Q: The target is the bacterial Activator of Hsp90 ATPase homologue 1/2-like C-terminal domain-containing protein.

Target sequence: MSSAQSVQVRVTRRFSASPERVFDAWLNPEMVGQWMTGPTVRDEEVLRLAIDPRVGGKFSFFVRRAGEEIDHVGTYLEIDRPRRLVFTWHIDKEGDELSRVTVEITPRDTGCELTLTHEMDAKWADYASRTEQGWATMIDVLVRVLAQG

Starting minibinder: MTPAERLAAEFERLFAELEEAEEEGVPPAMRVFRQIKRRAERNRKSGDPELREVGREAMAALYMFLAPMPQ

Computed backbone of the complex, before any changes:
């Protein structure tokens, strides 16, 4: 069998905003602090948001959630503004448990459509539903944040 | 049961507690999360390679819980 053992979750959402605005919200720390992290998304405090927005660049979304410090980190693998962004995703660790997130943005007659695909090792299949729900929740906040007309 | 098998079974119980605590809210879930994290971090530094592996796997499972974490 040629397939790597992996599972994918996928979230698709429509935006009234332009593809460029939607894409840029992923690489702007102030935007990340409005839709992916911070008190507008959940009960947590943002400690540091750092983004090096280049292929091979790293990010760190460091928060305190219920007294626990959590650092979401990764490396950008592809940056093709405004159509496609690919990065690794993990928490505070180097190791074999890396996952990969792909964001694809397709123009529509009005606005655009974003599809996020999160690929992880198949041994984590039991967590696929919560991973999907987590991304959906945050992307729904982004839809609302960018809905300005 | 070997010590590593016993530890793995303990983590299974703790992850089940974490799932239940999530239904009660963020603070209860984070209390169980921290219990798992501390135990896993200790065992990742164990001199016993089997305990280190069990600790590493528990940490990996915690990361799957957190990222992205439901509210």
């Amino acid at each position: 069998m040629s397939s790597a053992q992996s599972v994918q979750v996928r979230v698709t959402r429509r935006f009234s905003a332009s593809p460029e605005r939607v894409f840029d919200a992923w690489l702007n720390p102030e935007m990340v602090g409005q839709w992916m992290t911070g008190p507008t998304v959940r009960d947590e405090e943002v400690l540091r948001l750092a983004i090096d927005p280049r292929v091979g660049g790293k990010f760190s979304f460091f928060v305190r959630r219920a007294g626990e410090e959590i650092d979401h980190v990764g490396t950008y693998l592809e940056i093709d503004r405004p159509r496609r962004l690919v990065f690794t995703w993990h928490i505070d660790k180097e190791g074999d448990e890396l996952s990969r997130v792909t964001v694809e943005i397709t123009p529509r007659d009005t606005g655009c459509e974003l599809t996020l695909t999160h690929e992880m090792d198949a041994k984590w299949a039991d967590y696929a539903s919560r991973t999907e729900q987590g991304w959906a929740t945050m992307i729904d906040v982004l839809v609302r944040v960018l809905a300005q007309g | 049961m070997t010590p590593a098998e016993r530890l793995a079974a303990e983590f299974e119980r703790l992850f089940a507690e974490l799932e239940e605590a999530e239904e009660e809210g963020v603070p209860p879930a984070m209390r169980v999360f921290r219990q798992i994290k501390r135990r896993a971090e200790r065992n990742r530094k164990s001199g016993d390679p089997e305990l280190r592996e069990v600790g590493r796997e528990a940490m990996a499972a915690l990361y799957m819980f957190l990222a992205p974490m439901p509210q």

A: Every structure described here, and every gain, loss or lack of change in binding, is computed rather than measured.

Q: Could M59H/P70R boost the binder's affinity for the target?

A: No, it is predicted to reduce binding. Binder M59, in helix 3, has no consistent contact with the target, while P70, in the tail loop, rests against target R130. With both edits the binder cannot be placed reliably, and their effects cannot be separated. The starting design remains the current lead.

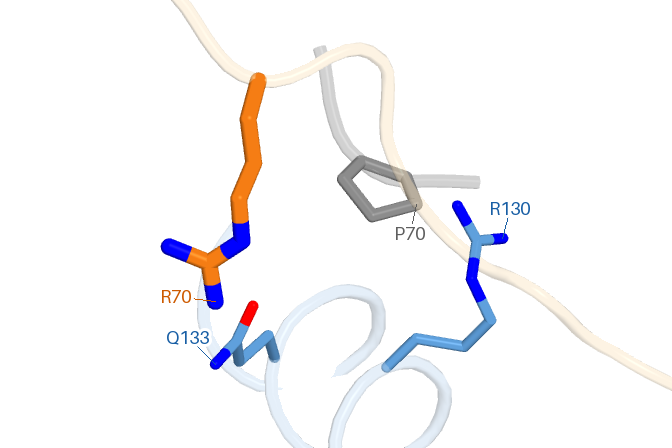
P70R is shown with target R130 and Q133, with the old side chain gray, the new one orange and the target's residues blue. Each close-up shows one of several predicted models, with close polar atoms joined by dashes; the description keeps to bonds found in a majority of the models.

Q: What is the net effect of M64Y on the current lead?

A: Essentially none is predicted, so methionine stays. In helix 3, M64 lies against target M120, W124 and Y127, and tyrosine keeps the aromatic partners but not M120. Elsewhere, binder R44 gains a salt bridge to target D92, while binder F65 loses its backbone hydrogen bond to target R130 and binder P68 leaves target W135. These changes may roughly cancel.

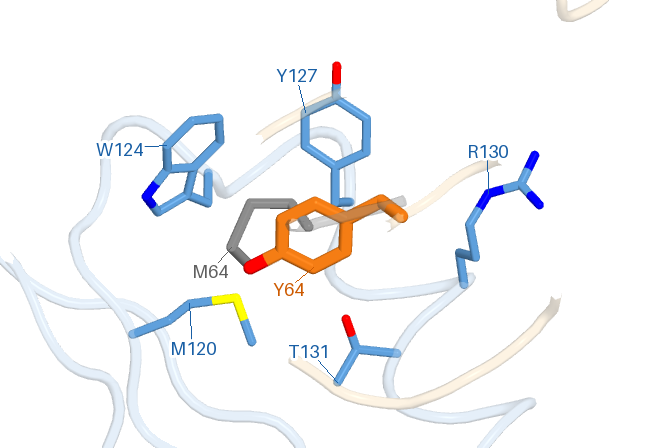
M64Y is shown with target M120, W124 and Y127.

Q: Does K37Y leave binding intact?

A: No, it impairs predicted binding. Binder K37, in helix 2, forms a salt bridge with E68 on a target strand. The variant has no dependable bound structure, plausibly because tyrosine cannot supply the positive charge for that pairing.

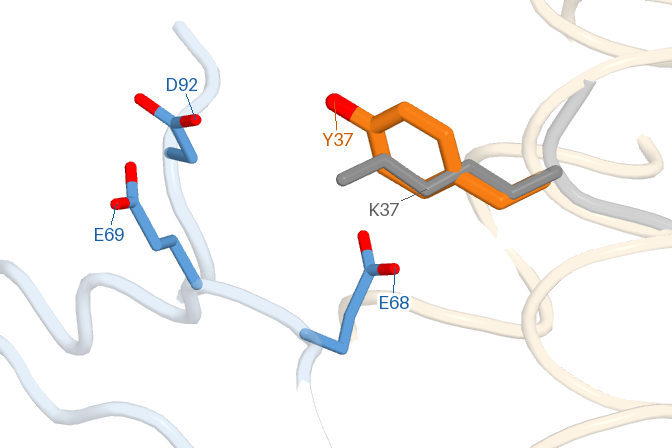
K37Y is shown with target E68, E69 and D92.

Q: What would you expect from F15I?

A: Expect much weaker binding, with no clear docking position. Binder F15, in helix 1, only grazes target Y127, so its contacts do not explain a loss this large. The ring may help hold the binder's own helices together, a job the smaller, branched isoleucine could do poorly.

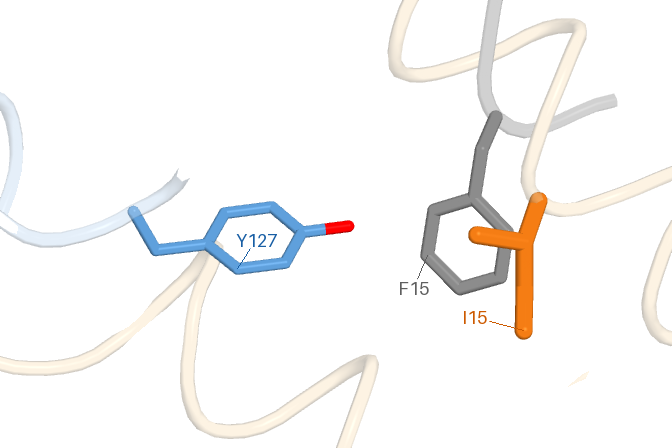
F15I is shown with target Y127.

Q: Could A58T/M69E strengthen binding?

A: No, predicted binding falls sharply, and the bound arrangement becomes uncertain. Binder A58, in helix 3, makes no lasting target contact, and M69, in the tail, only brushes target R42, R65 and R130. Glutamate might seem suited to those arginines, while threonine is less comfortable in a helix than alanine, but neither edit can be blamed alone.

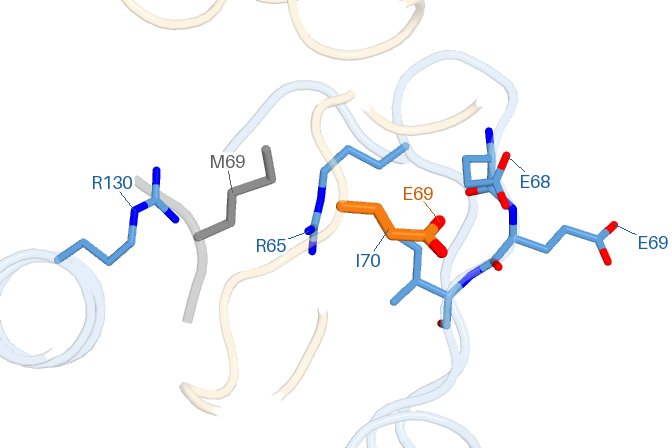
M69E is shown with target R65, E68 and R130.

Q: What is the net effect of E22D/R56E?

A: Predicted binding is about level, and the edits are not carried forward. In helix 1, binder E22 forms a salt bridge with target R130, which the shorter aspartate preserves. Position 56, in helix 3, has no stable target contact with either charge. Binder Y63 picks up a contact with target D92, without evident benefit.

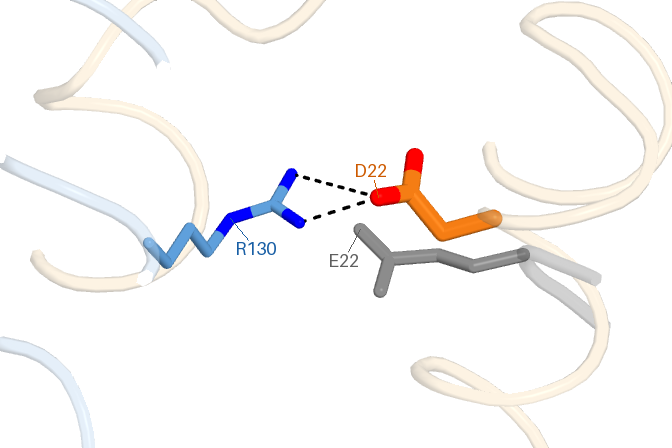
E22D is shown with target R130.

Q: Does E19F leave binding intact?

A: Yes, and it is predicted to improve it. Binder E19, in helix 1, has no regular partner on the target, whereas phenylalanine settles against target Y127. Binder L66 also gains a backbone hydrogen bond to target R65. A nonpolar ring probably covers the tyrosine better than a charged side chain can. This variant becomes the current lead.

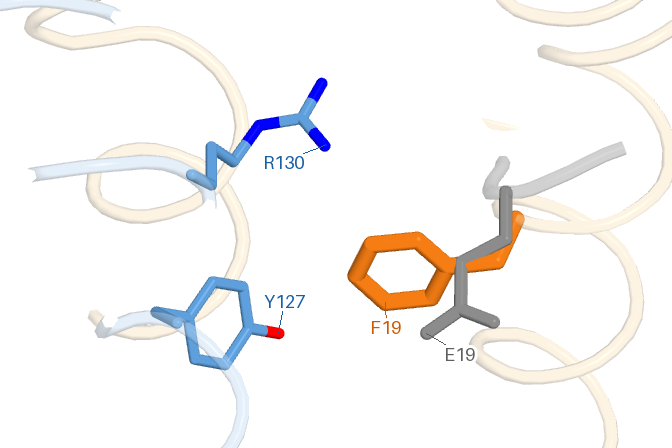
E19F is shown with target Y127 and R130.

Q: What would you expect if F65E is applied to that lead?

A: Expect far weaker binding. Binder F65, in helix 3, lies against target R130 and makes a backbone hydrogen bond to it. Glutamate could in principle pair with arginine, yet no reliable complex emerges. This suggests that the ring's broad packing surface matters more here than an opposite charge.

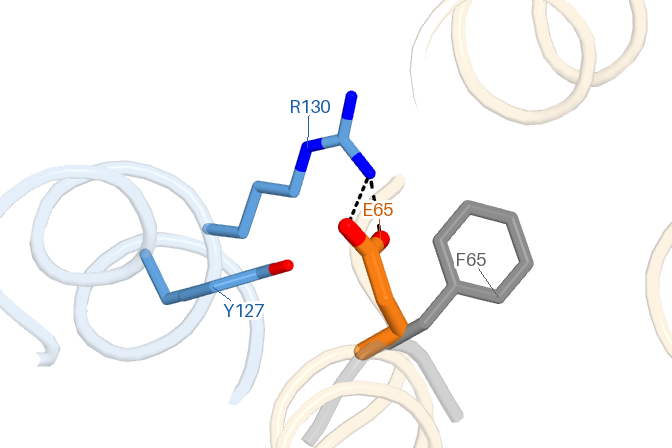
F65E is shown with target Y127 and R130.

Q: Could F65Q boost affinity?

A: No, it too greatly reduces predicted binding and leaves the binder's placement unresolved. Glutamine is neutral, so negative charge alone cannot account for both results. The loss of the phenyl ring beside target R130 is the likelier common cause.

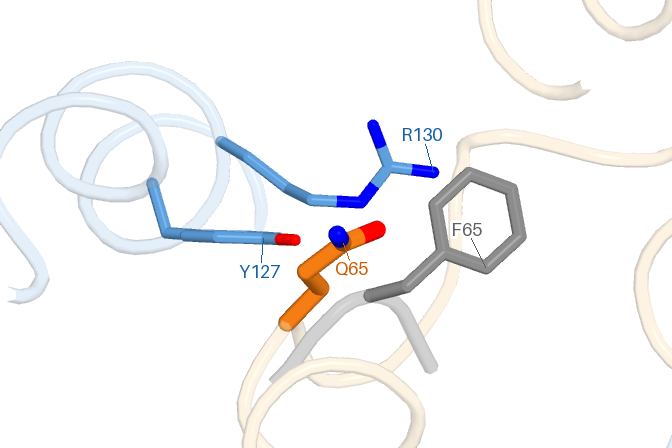
F65Q is shown with target Y127 and R130.

Q: What does L66K do to binding overall?

A: It brings a large predicted loss. Binder L66, in helix 3, sits against target I70, with a backbone hydrogen bond to target R65. The lysine variant has no trustworthy fit, perhaps because putting a charge against that nonpolar isoleucine is costly.

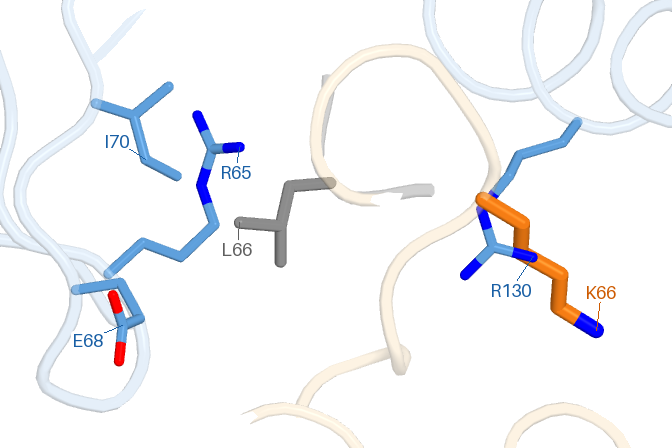
L66K is shown with target R65, E68 and I70.

Q: Does E22L leave binding intact?

A: No, modelled binding is impaired. The salt bridge from binder E22 to target R130 gives way to a glancing contact from leucine. Since aspartate keeps the bridge and is tolerated in E22D/R56E, negative charge seems to matter more than length here.

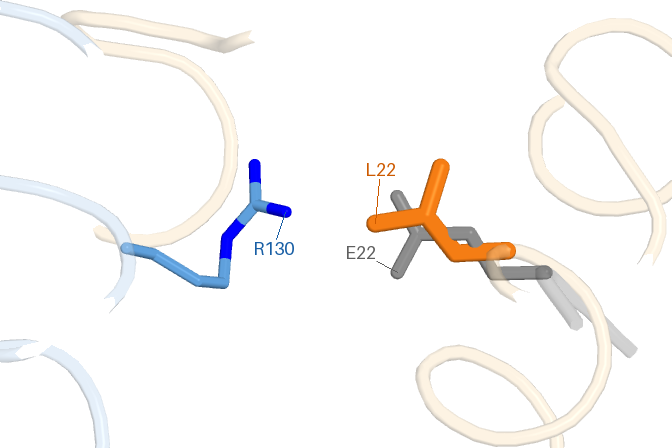
E22L is shown with target R130.

Q: What would you expect from M64I/F65L?

A: Expect a steep drop in binding. In the current lead, M64 meets target W124 and Y127, and binder F65 meets target R130. Both replacements are hydrophobic, but the variant finds no convincing position on the target. Shape therefore appears to matter too, though the loss cannot be assigned to either edit.

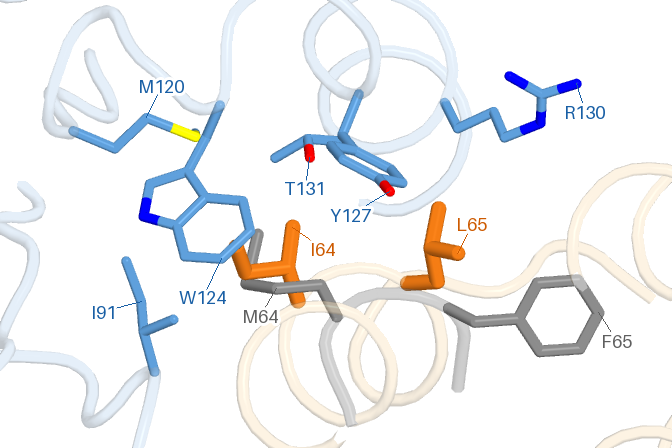
M64I/F65L is shown with target W124, Y127 and R130.

Q: Could F33R make the binder hold more tightly?

A: No, it is predicted to weaken binding. Binder F33, in helix 2, rests on target E68. Arginine does not form a salt bridge there, and instead hydrogen-bonds to the backbone of target A66. Meanwhile binder R34 loses its own bond to that backbone and its salt bridge with target E68, and binder M30 loses contact with target A66. The new arginine seems to displace a neighbour that is already well placed.

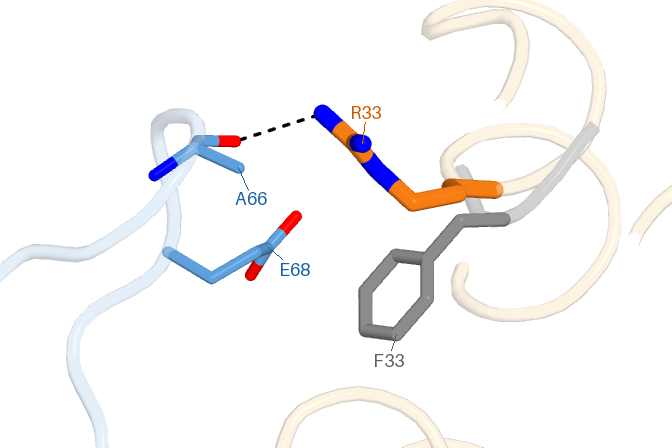
F33R is shown with target A66 and E68.

Q: What is the net effect of M64F?

A: A net loss in computed binding. Phenylalanine retains methionine's contacts with target W124 and Y127 and also reaches target M120, but binder L66 loses its backbone hydrogen bond to target R65. The ring may shift how helix 3 sits. Tyrosine is roughly neutral in the starting design, however, so this is no general rule against rings at this position.

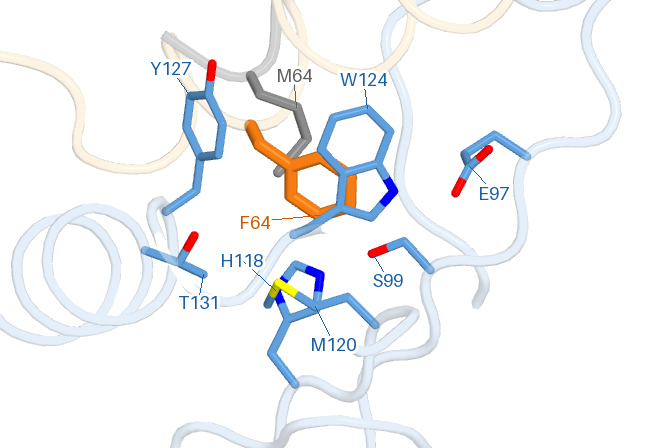
M64F is shown with target M120, W124 and Y127.

Q: Does P68T/Q71Y leave binding intact?

A: Yes, and predicted binding improves. At the end of helix 3, binder P68 touches target T131, G134, W135 and M138. Threonine keeps only T131 of these, but leans on target R130 and hydrogen-bonds to it. In the tail, Q71 rests on target R42, whereas tyrosine skims target R42, D43 and R65.

Elsewhere, binder F19 now reaches target R130, binder A61 makes a backbone hydrogen bond to target Y127, and binder L66 meets target E68. Unlike proline, threonine offers a hydroxyl and a backbone NH, which may suit this polar spot, but neither edit is isolated. Both join E19F in the current lead.

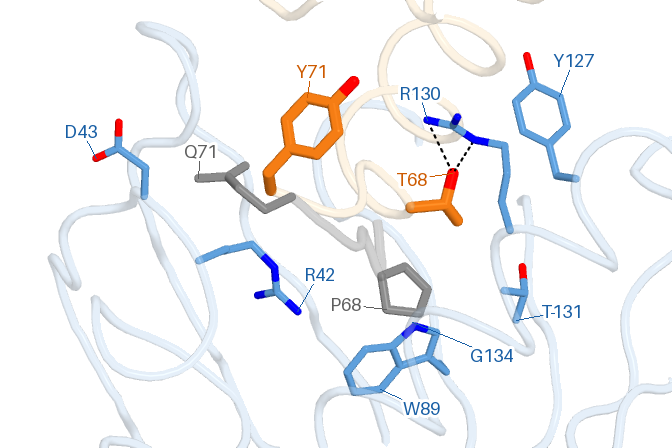
P68T/Q71Y is shown with target R42, D43, R130 and T131.

Q: What would you expect from adding P70R alone to this lead?

A: Expect stronger binding, and the edit is kept. Binder P70 makes only faint contact with target R130, and arginine brings a like charge close to it, which would normally repel. Binder Y63 gains contact with target I70, while binder F65 loses its backbone hydrogen bond to target R130. These contacts do not readily explain the gain. The predicted loss with M59H/P70R could reflect either M59H or the different surrounding sequence.

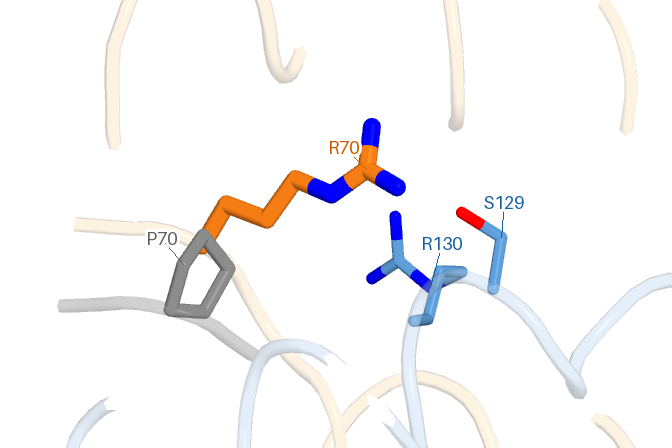
P70R is shown with target S129 and R130.

Q: Which design comes out best overall?

A: The one carrying E19F/P68T/P70R/Q71Y. It is predicted to bind far better than the start, and its interface is modelled with confidence.

Its sequence: MTPAERLAAEFERLFAELFEAEEEGVPPAMRVFRQIKRRAERNRKSGDPELREVGREAMAALYMFLATMRY

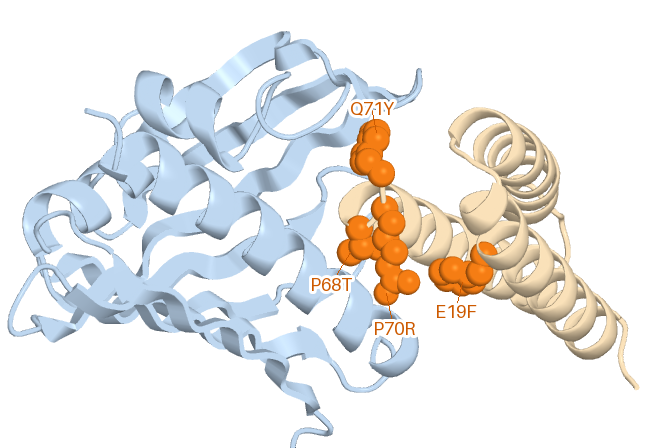
The whole final complex is shown with the target pale blue, the binder pale orange and the side chains changed by E19F/P68T/P70R/Q71Y as orange spheres.

Q: What does this target want from a binder?

A: Around target W124, Y127 and R130, the predictions favor well-shaped nonpolar packing: phenylalanine at binder positions 19 and 65 and a flexible methionine at 64, alongside the small A60 and A61. They also favor an acidic side chain at binder position 22 to pair with target R130.

Along target R65 to I70, they favor leucine at binder position 66, with binder F33 and the positively charged R34 and K37 gathered around target E68. At the binder's C-terminal end, they favor T68 and Y71 as a pair, and R70 in that setting.

They argue against polar replacements for binder F65, lysine at 66, removing the charge at 22 or 37, arginine at 33 and phenylalanine at 64. They also favor keeping binder F15, although it hardly touches the target.